Antibody Fv replacements against a Pseudomonas DUF3077 protein

The target was a DUF3077 domain-containing protein from an unclassified Pseudomonas, possibly a single domain of it.

Target sequence: MNNDLPMKSTSSNIFNVRPGLSPEDALTNASELLASAVSMGYHGAFELVGAQRDKALGILQLVEMAQMLVDQTLEKQFPAA

Starting Fv, with the heavy and light chains each numbered sequentially: VH: QVQLQQPGTDLVKPGASVKLSCKASGYDFTKLDLHWVKQRPGQGLEWIGNIQAGNGNINQNEKFKNKATLTVDKSSSTAYMHLSSLTSEDSAVYYCAIRWRRPLYWGQGTTLTVSS VL: DIVMTQSQKFMSTSVGDRVSVTCKASQNIGIQLAWYQQKPGQSPKALIYSTSLRVSGVPDRFTGSGSGTDFTLTISDVQSEDLTEYFCEQSLMPPITFGGGTKLEIK

This is the structural model for those sequences.
């Protein structure tokens, strides 16, 4: 049976960013990934209770702070026009 | 530069169907999700759903799953919403909108009047 | 569904005043809250997203604050063109939901 899954190489090295991606496109993609992670994370956190939920929400707050920094950078450096 | 063009008004009879359009320009149509929102006079905004213009995938409010059908025509950069079995409760302003860098950017809306 | 509540439908104010519009979510939505302005006969216009980030071109007198379930849009030095309606929006998860709106009127 063929066992040459790309996932093995990918899972050991984290996803690669494409070379040549413009700073605006990179930040826009990062913003979308962070927004998706936040949405999925809150969905999962709402299934937890007590200390586990509190820890999950704390992690999500950090992810949201990163999202805000990315979005603020996009607004300053590449204003919508 | 980014524009979402919607017809201003449409008048239809109860029981009929209508297909509302939203023509996009000024951005890559296939890269963003297109949303539809209903607003009745004196009432709040109701999200109908969105469609990913690049692949046709739909995320829709359960409340509207038997009322509204969302489609896109990539060649004309146009989104459509088909409303069926119209009643007076469907009289509203219908907006299309795109979510870009988190907030929604709205078209001018189509005022739909369902009159017997 | 996440219910967004704007408890005051109307607020009276005067040009030059400071006014705060509130929005409450029925559950924790983190910072995933936007504010829109809607003038009569016009479509909504984005002012604030991610709770406190101003859209380019929106005057500095508009500020957003809050987190979790309690959110505020503050308008300092109110101008005559600000005397219109404001909606909050949560975008954390579908269905996307909006507050019922708050209309600012001349005192």
């Amino acid at each position: 049976m063929n066992n040459d899954l790309p996932m093995k190489s990918t899972s050991s090295n984290i996803f690669n960013v494409r070379p040549g991606l413009s700073p605006e496109d990179a930040l826009t993609n990062a913003s979308e990934l962070l927004a998706s992670a936040v949405s999925m994370g809150y969905h999962g956190a709402f299934e937890l209770v007590g200390a586990q939920r509190d820890k999950a929400l704390g992690i999500l707050q950090l992810v949201e702070m990163a999202q805000m920094l990315v979005d603020q950078t996009l607004e300053k450096q590449f204003p919508a026009a | 530069q980014v524009q979402l063009q919607q017809p201003g008004t449409d008048l239809v009879k109860p029981g009929a169907s209508v297909k509302l359009s939203c023509k996009a320009s000024g951005y890559d149509f296939t890269k963003l999700d297109l949303h539809w929102v209903k607003q009745r006079p004196g009432q709040g905004l109701e999200w109908i759903g969105n469609i990913q213009a690049g692949n046709g995938n739909i995320n829709q409010n359960e409340k509207f799953k038997n009322k509204a059908t969302l489609t896109v025509d990539k060649s004309s950069s146009t989104a459509y919403m088909h409303l069926s079995s119209l009643t007076s409760e469907d009289s509203a302003v219908y907006y299309c909108a795109i979510r870009w860098r988190r907030p929604l950017y709205w078209g001018q809306g189509t005022t739909l009047t369902v009159s017997s | 569904d996440i219910v967004m509540t704007q408890s005051q439908k109307f607020m009276s104010t005067s040009v030059g005043d400071r006014v705060s519009v509130t929005c409450k979510a029925s559950q924790n939505i983190g910072i995933q809250l936007a504010w829109y302005q809607q003038k009569p006969g016009q479509s909504p216009k984005a002012l604030i997203y991610s709770t406190s980030l101003r859209v380019s071109g929106v005057p500095d007198r508009f500020t957003g604050s809050g987190s979790g379930t309690d959110f505020t849009l503050t308008i300092s030095d109110v101008q005559s063109e600000d005397l219109t309606e404001y909606f909050c929006e949560q975008s954390l998860m579908p269905p996307i939901t909006f507050g019922g709106g708050t209309k600012l009127e001349i005192k």

All the structures and outcomes here were predicted by computer, and no binding was measured.

1. Light Ser56Thr, in CDR-L2, was predicted to be tolerated, leaving the mutant about level with the starting design. Serine hydrogen-bonded to target Glu75, including through its backbone, and rested against target Pro79. Threonine, which retains a hydroxyl, did the same, so its extra methyl group apparently added little. Heavy Arg102 lost contact with target Ala35 at no evident cost. The starting design remained the template, meaning the best design so far, on which the next mutant was built.

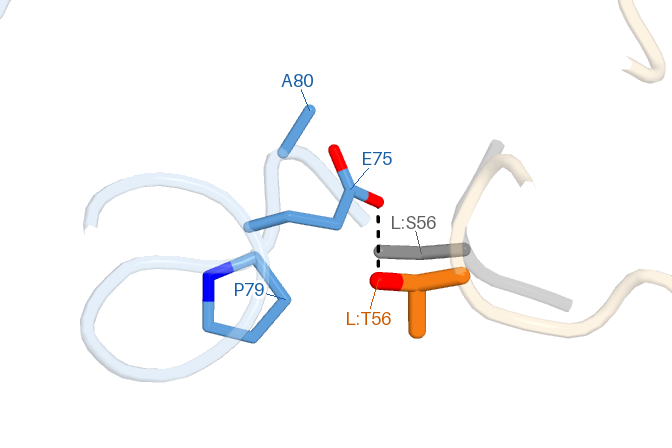
Light Ser56Thr is shown near target Glu75, Pro79 and Ala80, with the old side chain in gray, the new one in orange and the target's residues in blue. Throughout, dashed lines are the polar contacts of just the one model drawn; the description keeps to bonds found in a majority of the models.

2. Light Ser50Val, also in CDR-L2, was predicted to boost binding. Serine only grazed target Met68 and Asp71, and valine made similarly slight contact with those residues and with target Gln67. Such a small shift does not fully explain the gain, though a branched nonpolar group may suit the neighborhood of a methionine better than a hydroxyl does. Val50 was carried forward in the new template.

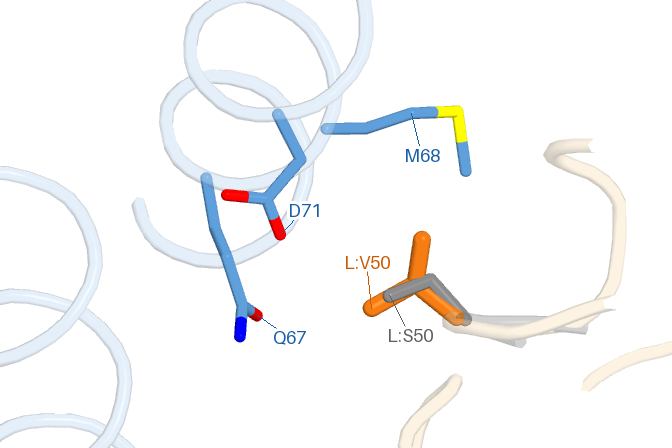
Light Ser50Val is shown beside target Gln67, Met68 and Asp71.

3. For light Met93Leu, in CDR-L3, the prediction was that the replacement would be tolerated, with no real change. Both side chains lay against target His43 and Phe46. These rings seemed to accept either a flexible or a branched hydrophobic partner of about this size. The template kept Met93.

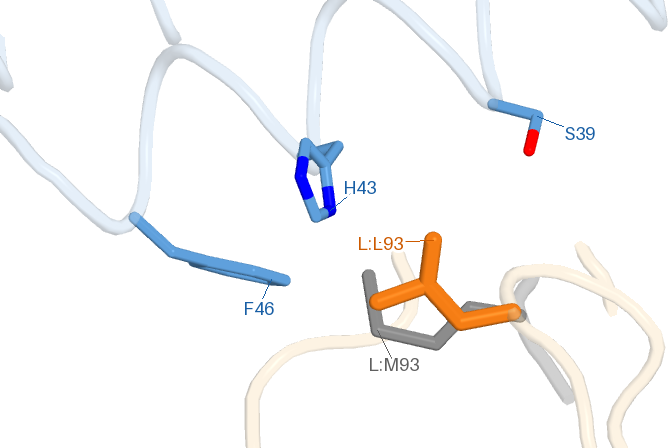
Light Met93Leu is shown with target Ser39, His43 and Phe46.

4. Light Leu92Met, one position earlier in that loop, was predicted to be severely damaging. Leucine nestled against target Val38, Tyr42 and Phe46 while its backbone hydrogen-bonded to target Ser39. The mutant could not be placed on the target with confidence, so there were no reliable new contacts to compare. Because methionine is also hydrophobic, leucine's branched shape may have been what mattered, but that reading is tentative. Leu92 stayed.

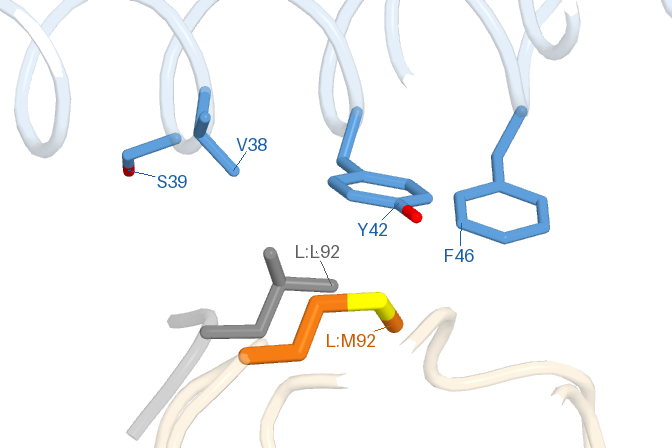
Light Leu92Met is shown with target Val38, Ser39, Tyr42 and Phe46.

5. With light Leu53Met, in CDR-L2, the complex was predicted to be destabilized. Leucine bridged target Met68, Asp71 and Gln72, whereas methionine held on to Gln72 alone. A compact, forked side chain probably covered this stretch of helix better than a longer, more flexible one. The replacement was dropped.

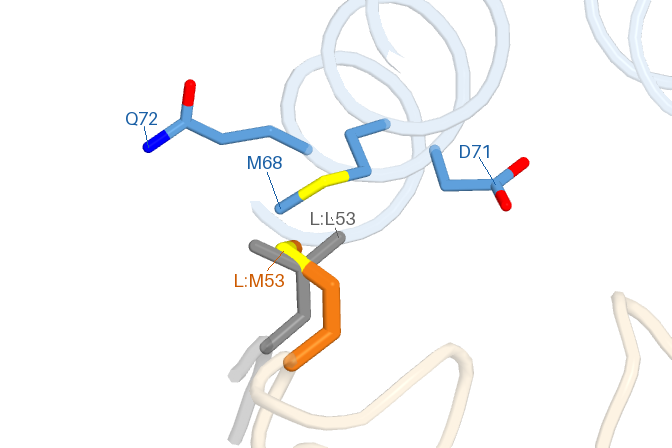
Light Leu53Met is shown next to target Met68, Asp71 and Gln72.

6. Heavy Trp100Tyr, in CDR-H3, was predicted to be advantageous. Tryptophan leaned on target Ala80, in the loop at the target's C-terminus, and so did tyrosine. The smaller ring may have been easier to accommodate, but the contacts themselves offered no explanation. Tyr100 joined light Val50 in the template.

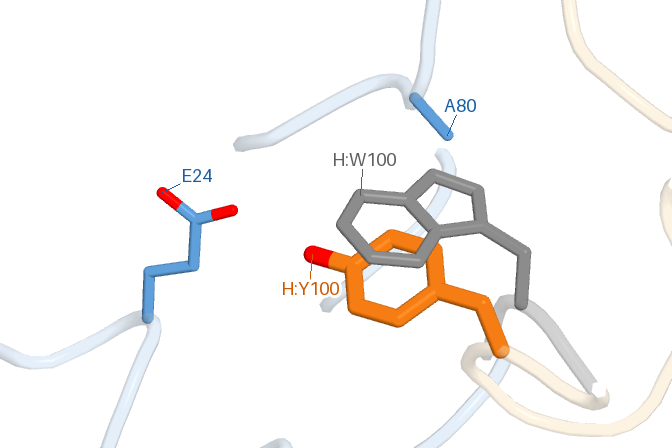
Heavy Trp100Tyr is shown with target Glu24 and Ala80.

7. Heavy Pro103Arg, further along CDR-H3, was predicted to stabilize the complex greatly. Proline had no lasting contact with the target. Arginine formed a salt bridge with target Glu75 and a hydrogen bond to the backbone of target Ala80. In addition, heavy Arg101 gained its own salt bridge with Glu75, and light Val55 came to rest on target Ala81. Arginine's long reach and positively charged, hydrogen-donating tip plausibly let it tie the acidic end of the helix to the tail beyond. This mutant became the template.

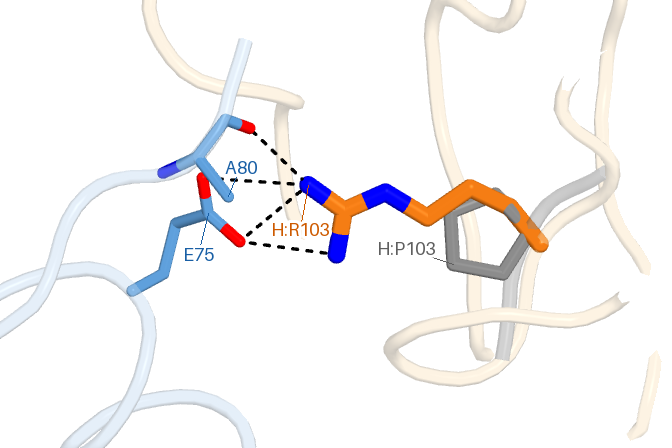
Heavy Pro103Arg is shown with target Glu75 and Ala80.

8. At the same position, heavy Arg103Leu was predicted to diminish binding. Leucine lost the links to target Glu75 and Ala80 and, like proline, found no steady partner. Light Val55 slipped off target Ala81 and light Ser56 off target Pro79, although Ser56 gained a hydrogen bond to the Glu75 backbone. This suggested that arginine's benefit came at least partly from its own polar contacts, beyond simply removing a rigid proline. Arg103 was retained.

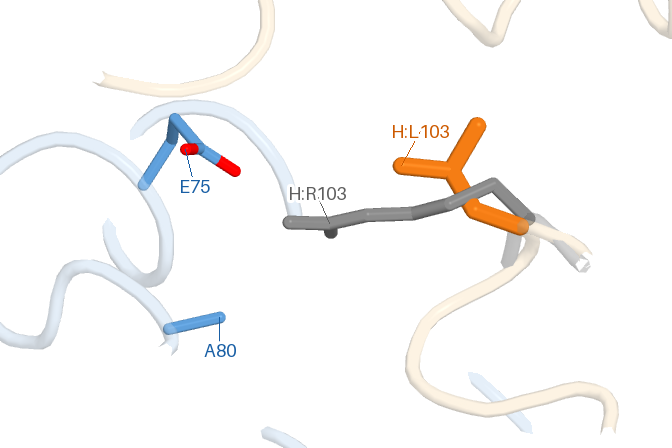
Heavy Arg103Leu is shown with target Glu75 and Ala80.

9. A loss of stability was predicted for the complex with heavy Arg102Gly, also in CDR-H3. Arginine paired with target Glu32 in a salt bridge and lay against target Ala35. Glycine had no side chain to do either, and light Ile31 also lost contact with target Met68. Arginine's particular reach and shape may have helped seat the Fv, and glycine could also have loosened the loop. The template was unchanged.

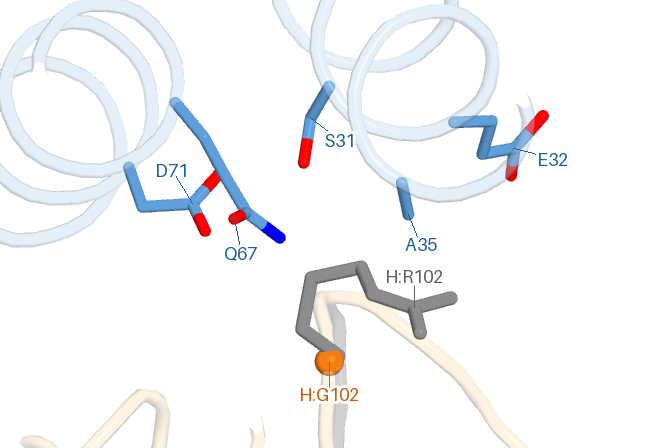
Heavy Arg102Gly is shown among target Ser31, Glu32, Ala35, Gln67 and Asp71.

10. Light Gly30Lys, in CDR-L1, was predicted to diminish binding sharply. Glycine merely brushed target Tyr42 and Glu64. Lysine pressed against both, and the backbone of light Asn28 gained a hydrogen bond to Tyr42. However, light Gln32 lost its hydrogen bond to Glu64, and both Gln32 and light Leu92 came away from target Val38. The added side chain seemed to displace its neighbors from more useful positions, despite placing a positive charge near a glutamate. Gly30 was kept.

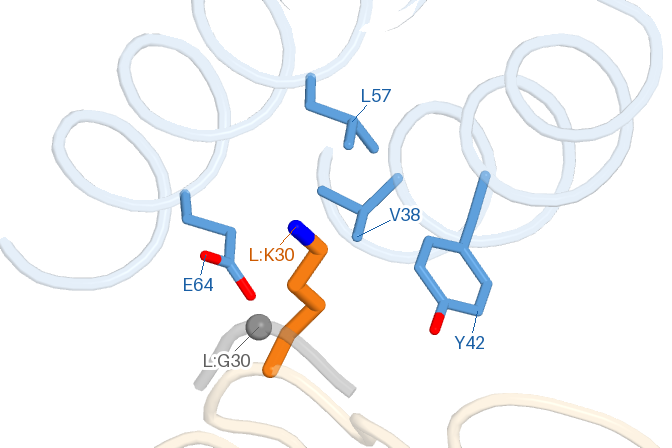
Light Gly30Lys is shown with target Val38, Tyr42, Leu57 and Glu64.

11. Light Leu92Gly was predicted to destabilize the complex severely. The backbone hydrogen bond to target Ser39 survived, but the packing against target Val38, Tyr42 and Phe46 disappeared, and light Met93 also lost contact with Tyr42. The backbone bond alone was apparently insufficient without a side chain fitted to this hydrophobic patch. The template kept its leucine.

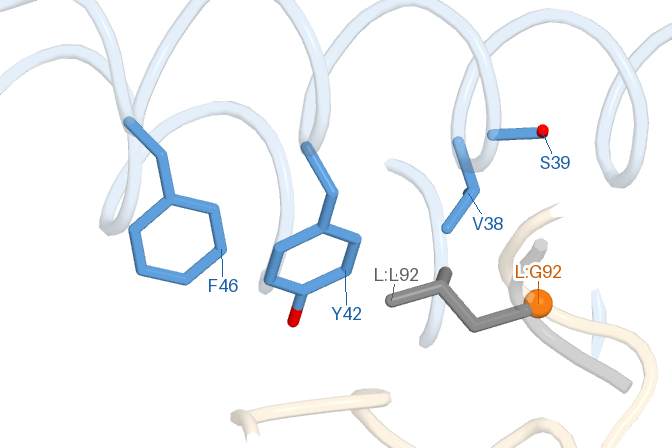
Light Leu92Gly is shown with target Val38, Ser39, Tyr42 and Phe46.

12. Heavy Tyr105Lys, at the end of CDR-H3, was predicted to be tolerated, with about the same result as the template. Tyrosine rested on target Ala81, which lysine only skimmed, and light Met93 lost contact with target Tyr42. Neither contact appeared to contribute much, which in the first case would fit a peripheral position beside the target's last residue. With nothing gained, Tyr105 remained.

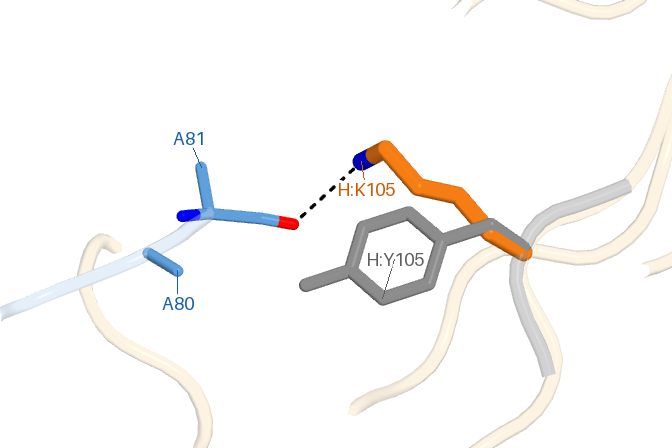
Heavy Tyr105Lys is shown near target Ala80 and Ala81.

13. Heavy Arg102Lys was predicted to be damaging. Lysine preserved the salt bridge with target Glu32 and the contact with target Ala35, and it added packing and a hydrogen bond with target Ser31. Elsewhere, light Met93 lost contact with target Tyr42 and His43. The local contacts did not account for the decline. Since both glycine and lysine fell short, arginine's length and flat guanidinium group may have positioned the Fv in a way that charge alone could not. Arg102 stayed.

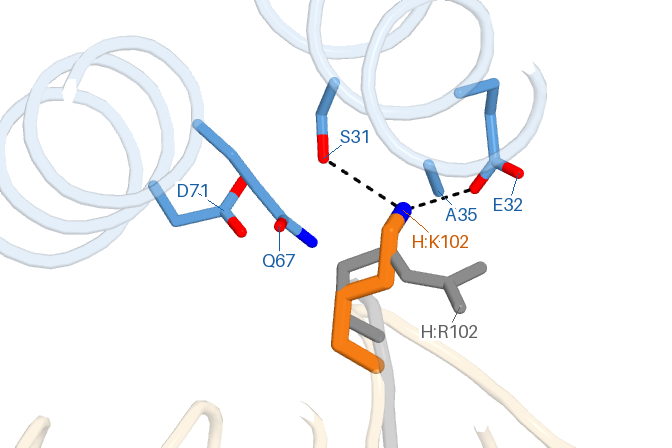
Heavy Arg102Lys is shown among target Ser31, Glu32, Ala35, Gln67 and Asp71.

14. Light Gly30Ser was predicted to be highly damaging. Where glycine had hardly reached target Tyr42 and Glu64, serine contacted both and hydrogen-bonded to Glu64, while light Asn28 settled against Tyr42. In exchange, light Gln32 and the backbone of light Ile31 lost their hydrogen bonds to Glu64, and Gln32 left target Val38. A small side chain thus disturbed Gln32 just as lysine had, suggesting that the loop needed either the clearance or the backbone freedom of glycine. The replacement was not adopted.

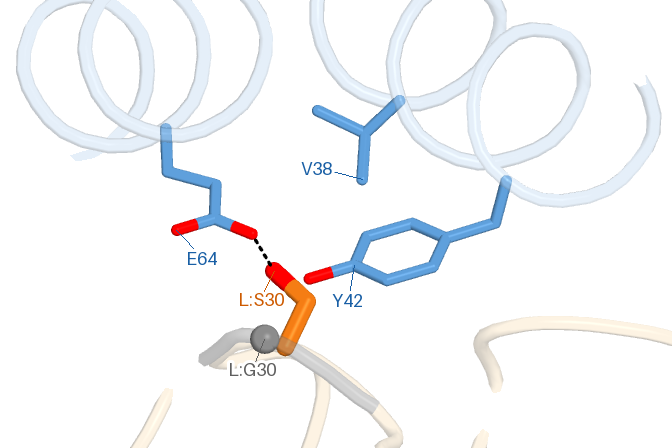
Light Gly30Ser is shown with target Val38, Tyr42 and Glu64.

15. A large drop in binding was predicted for light Ile31Pro, in CDR-L1. Isoleucine lay against target Glu64 and Met68 and made a backbone hydrogen bond to Glu64. Proline, which has no backbone NH to donate, kept only the packing on Glu64. Light Gln32 also lost its hydrogen bond to that glutamate, and light Leu92 lost contact with target Phe46. The missing donor and a stiffer loop probably both contributed. Ile31 was retained.

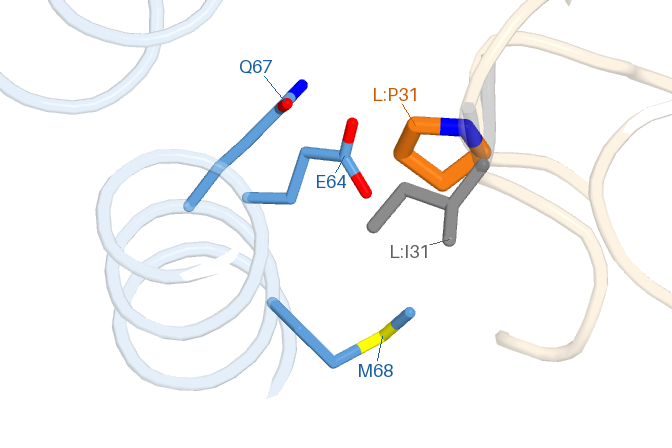
Light Ile31Pro is shown beside target Glu64, Gln67 and Met68.

16. Light Leu92His was predicted to diminish binding greatly. Histidine kept the backbone hydrogen bond to target Ser39 and the contact with target Tyr42, but missed target Val38 and Phe46. Light Gln32 lost its hold on target Val38 and Glu64, and light Leu53 came off target Met68. The flat, polar ring seemed a poor match for leucine's site, with effects that spread to the other light-chain loops. The template did not change.

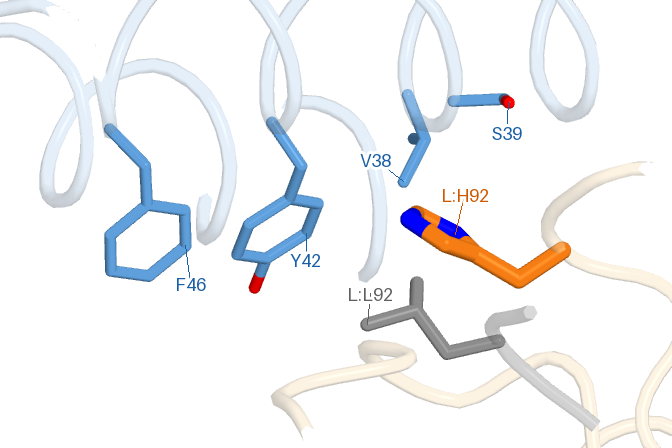
Light Leu92His is shown with target Val38, Ser39, Tyr42 and Phe46.

17. With light Leu92Ser, the complex was predicted to be strongly destabilized. Like glycine, serine preserved only the backbone hydrogen bond to target Ser39, and light Met93 lost contact with target Tyr42 and Phe46. Taken with methionine, glycine and histidine, this suggested that the site required leucine's combination of size, branching and hydrophobicity. Leu92 was kept.

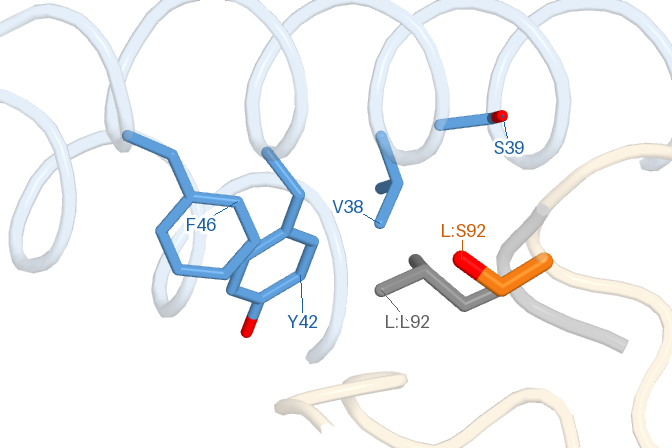
Light Leu92Ser is shown with target Val38, Ser39, Tyr42 and Phe46.

The best design overall was mutant 7, which carried light Ser50Val, heavy Trp100Tyr and heavy Pro103Arg. It was predicted to bind far better than the starting Fv, and its interface was modelled with confidence.

Final sequence: VH: QVQLQQPGTDLVKPGASVKLSCKASGYDFTKLDLHWVKQRPGQGLEWIGNIQAGNGNINQNEKFKNKATLTVDKSSSTAYMHLSSLTSEDSAVYYCAIRYRRRLYWGQGTTLTVSS VL: DIVMTQSQKFMSTSVGDRVSVTCKASQNIGIQLAWYQQKPGQSPKALIYVTSLRVSGVPDRFTGSGSGTDFTLTISDVQSEDLTEYFCEQSLMPPITFGGGTKLEIK

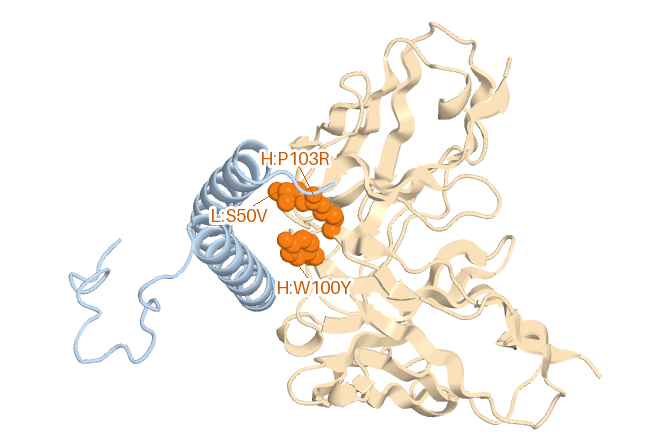
The whole final complex is shown with the target in pale blue, the binder in pale orange and the side chains that differ from the start as orange spheres.

Against this target, the predictions favored arginines in CDR-H3 facing the acidic residues. Heavy Arg101 paired with target Glu24 and Glu75, heavy Arg102 with target Glu32, and heavy Arg103 with Glu75, while Arg101 and Arg103 also bonded to the backbone near the target's C-terminus. Light Tyr49 and Ser56 supplied further hydrogen bonds to Glu75. Arg101 and Tyr49 were never replaced, so their importance was inferred from contacts alone. Tyrosine was preferred to tryptophan at heavy 100, for reasons that remained unclear.

On the light chain, the predictions favored branched hydrophobic side chains: Leu92 against target Val38, Tyr42 and Phe46, and Val50 and Leu53 around target Met68. They also favored a CDR-L1 with glycine at 30, a free backbone NH at 31 and Gln32 in position to hydrogen-bond to target Glu64. There was some latitude for threonine at light 56, leucine at light 93 and lysine at heavy 105.

The changes to avoid, according to the predictions, were adding a side chain at light 30, putting proline at light 31, replacing the leucine at light 53 or 92, and giving up the arginine at heavy 102 or 103. Similar chemistry was no guarantee, as methionine for leucine and lysine for arginine showed, and new contacts did not make up for dislodging those already in place.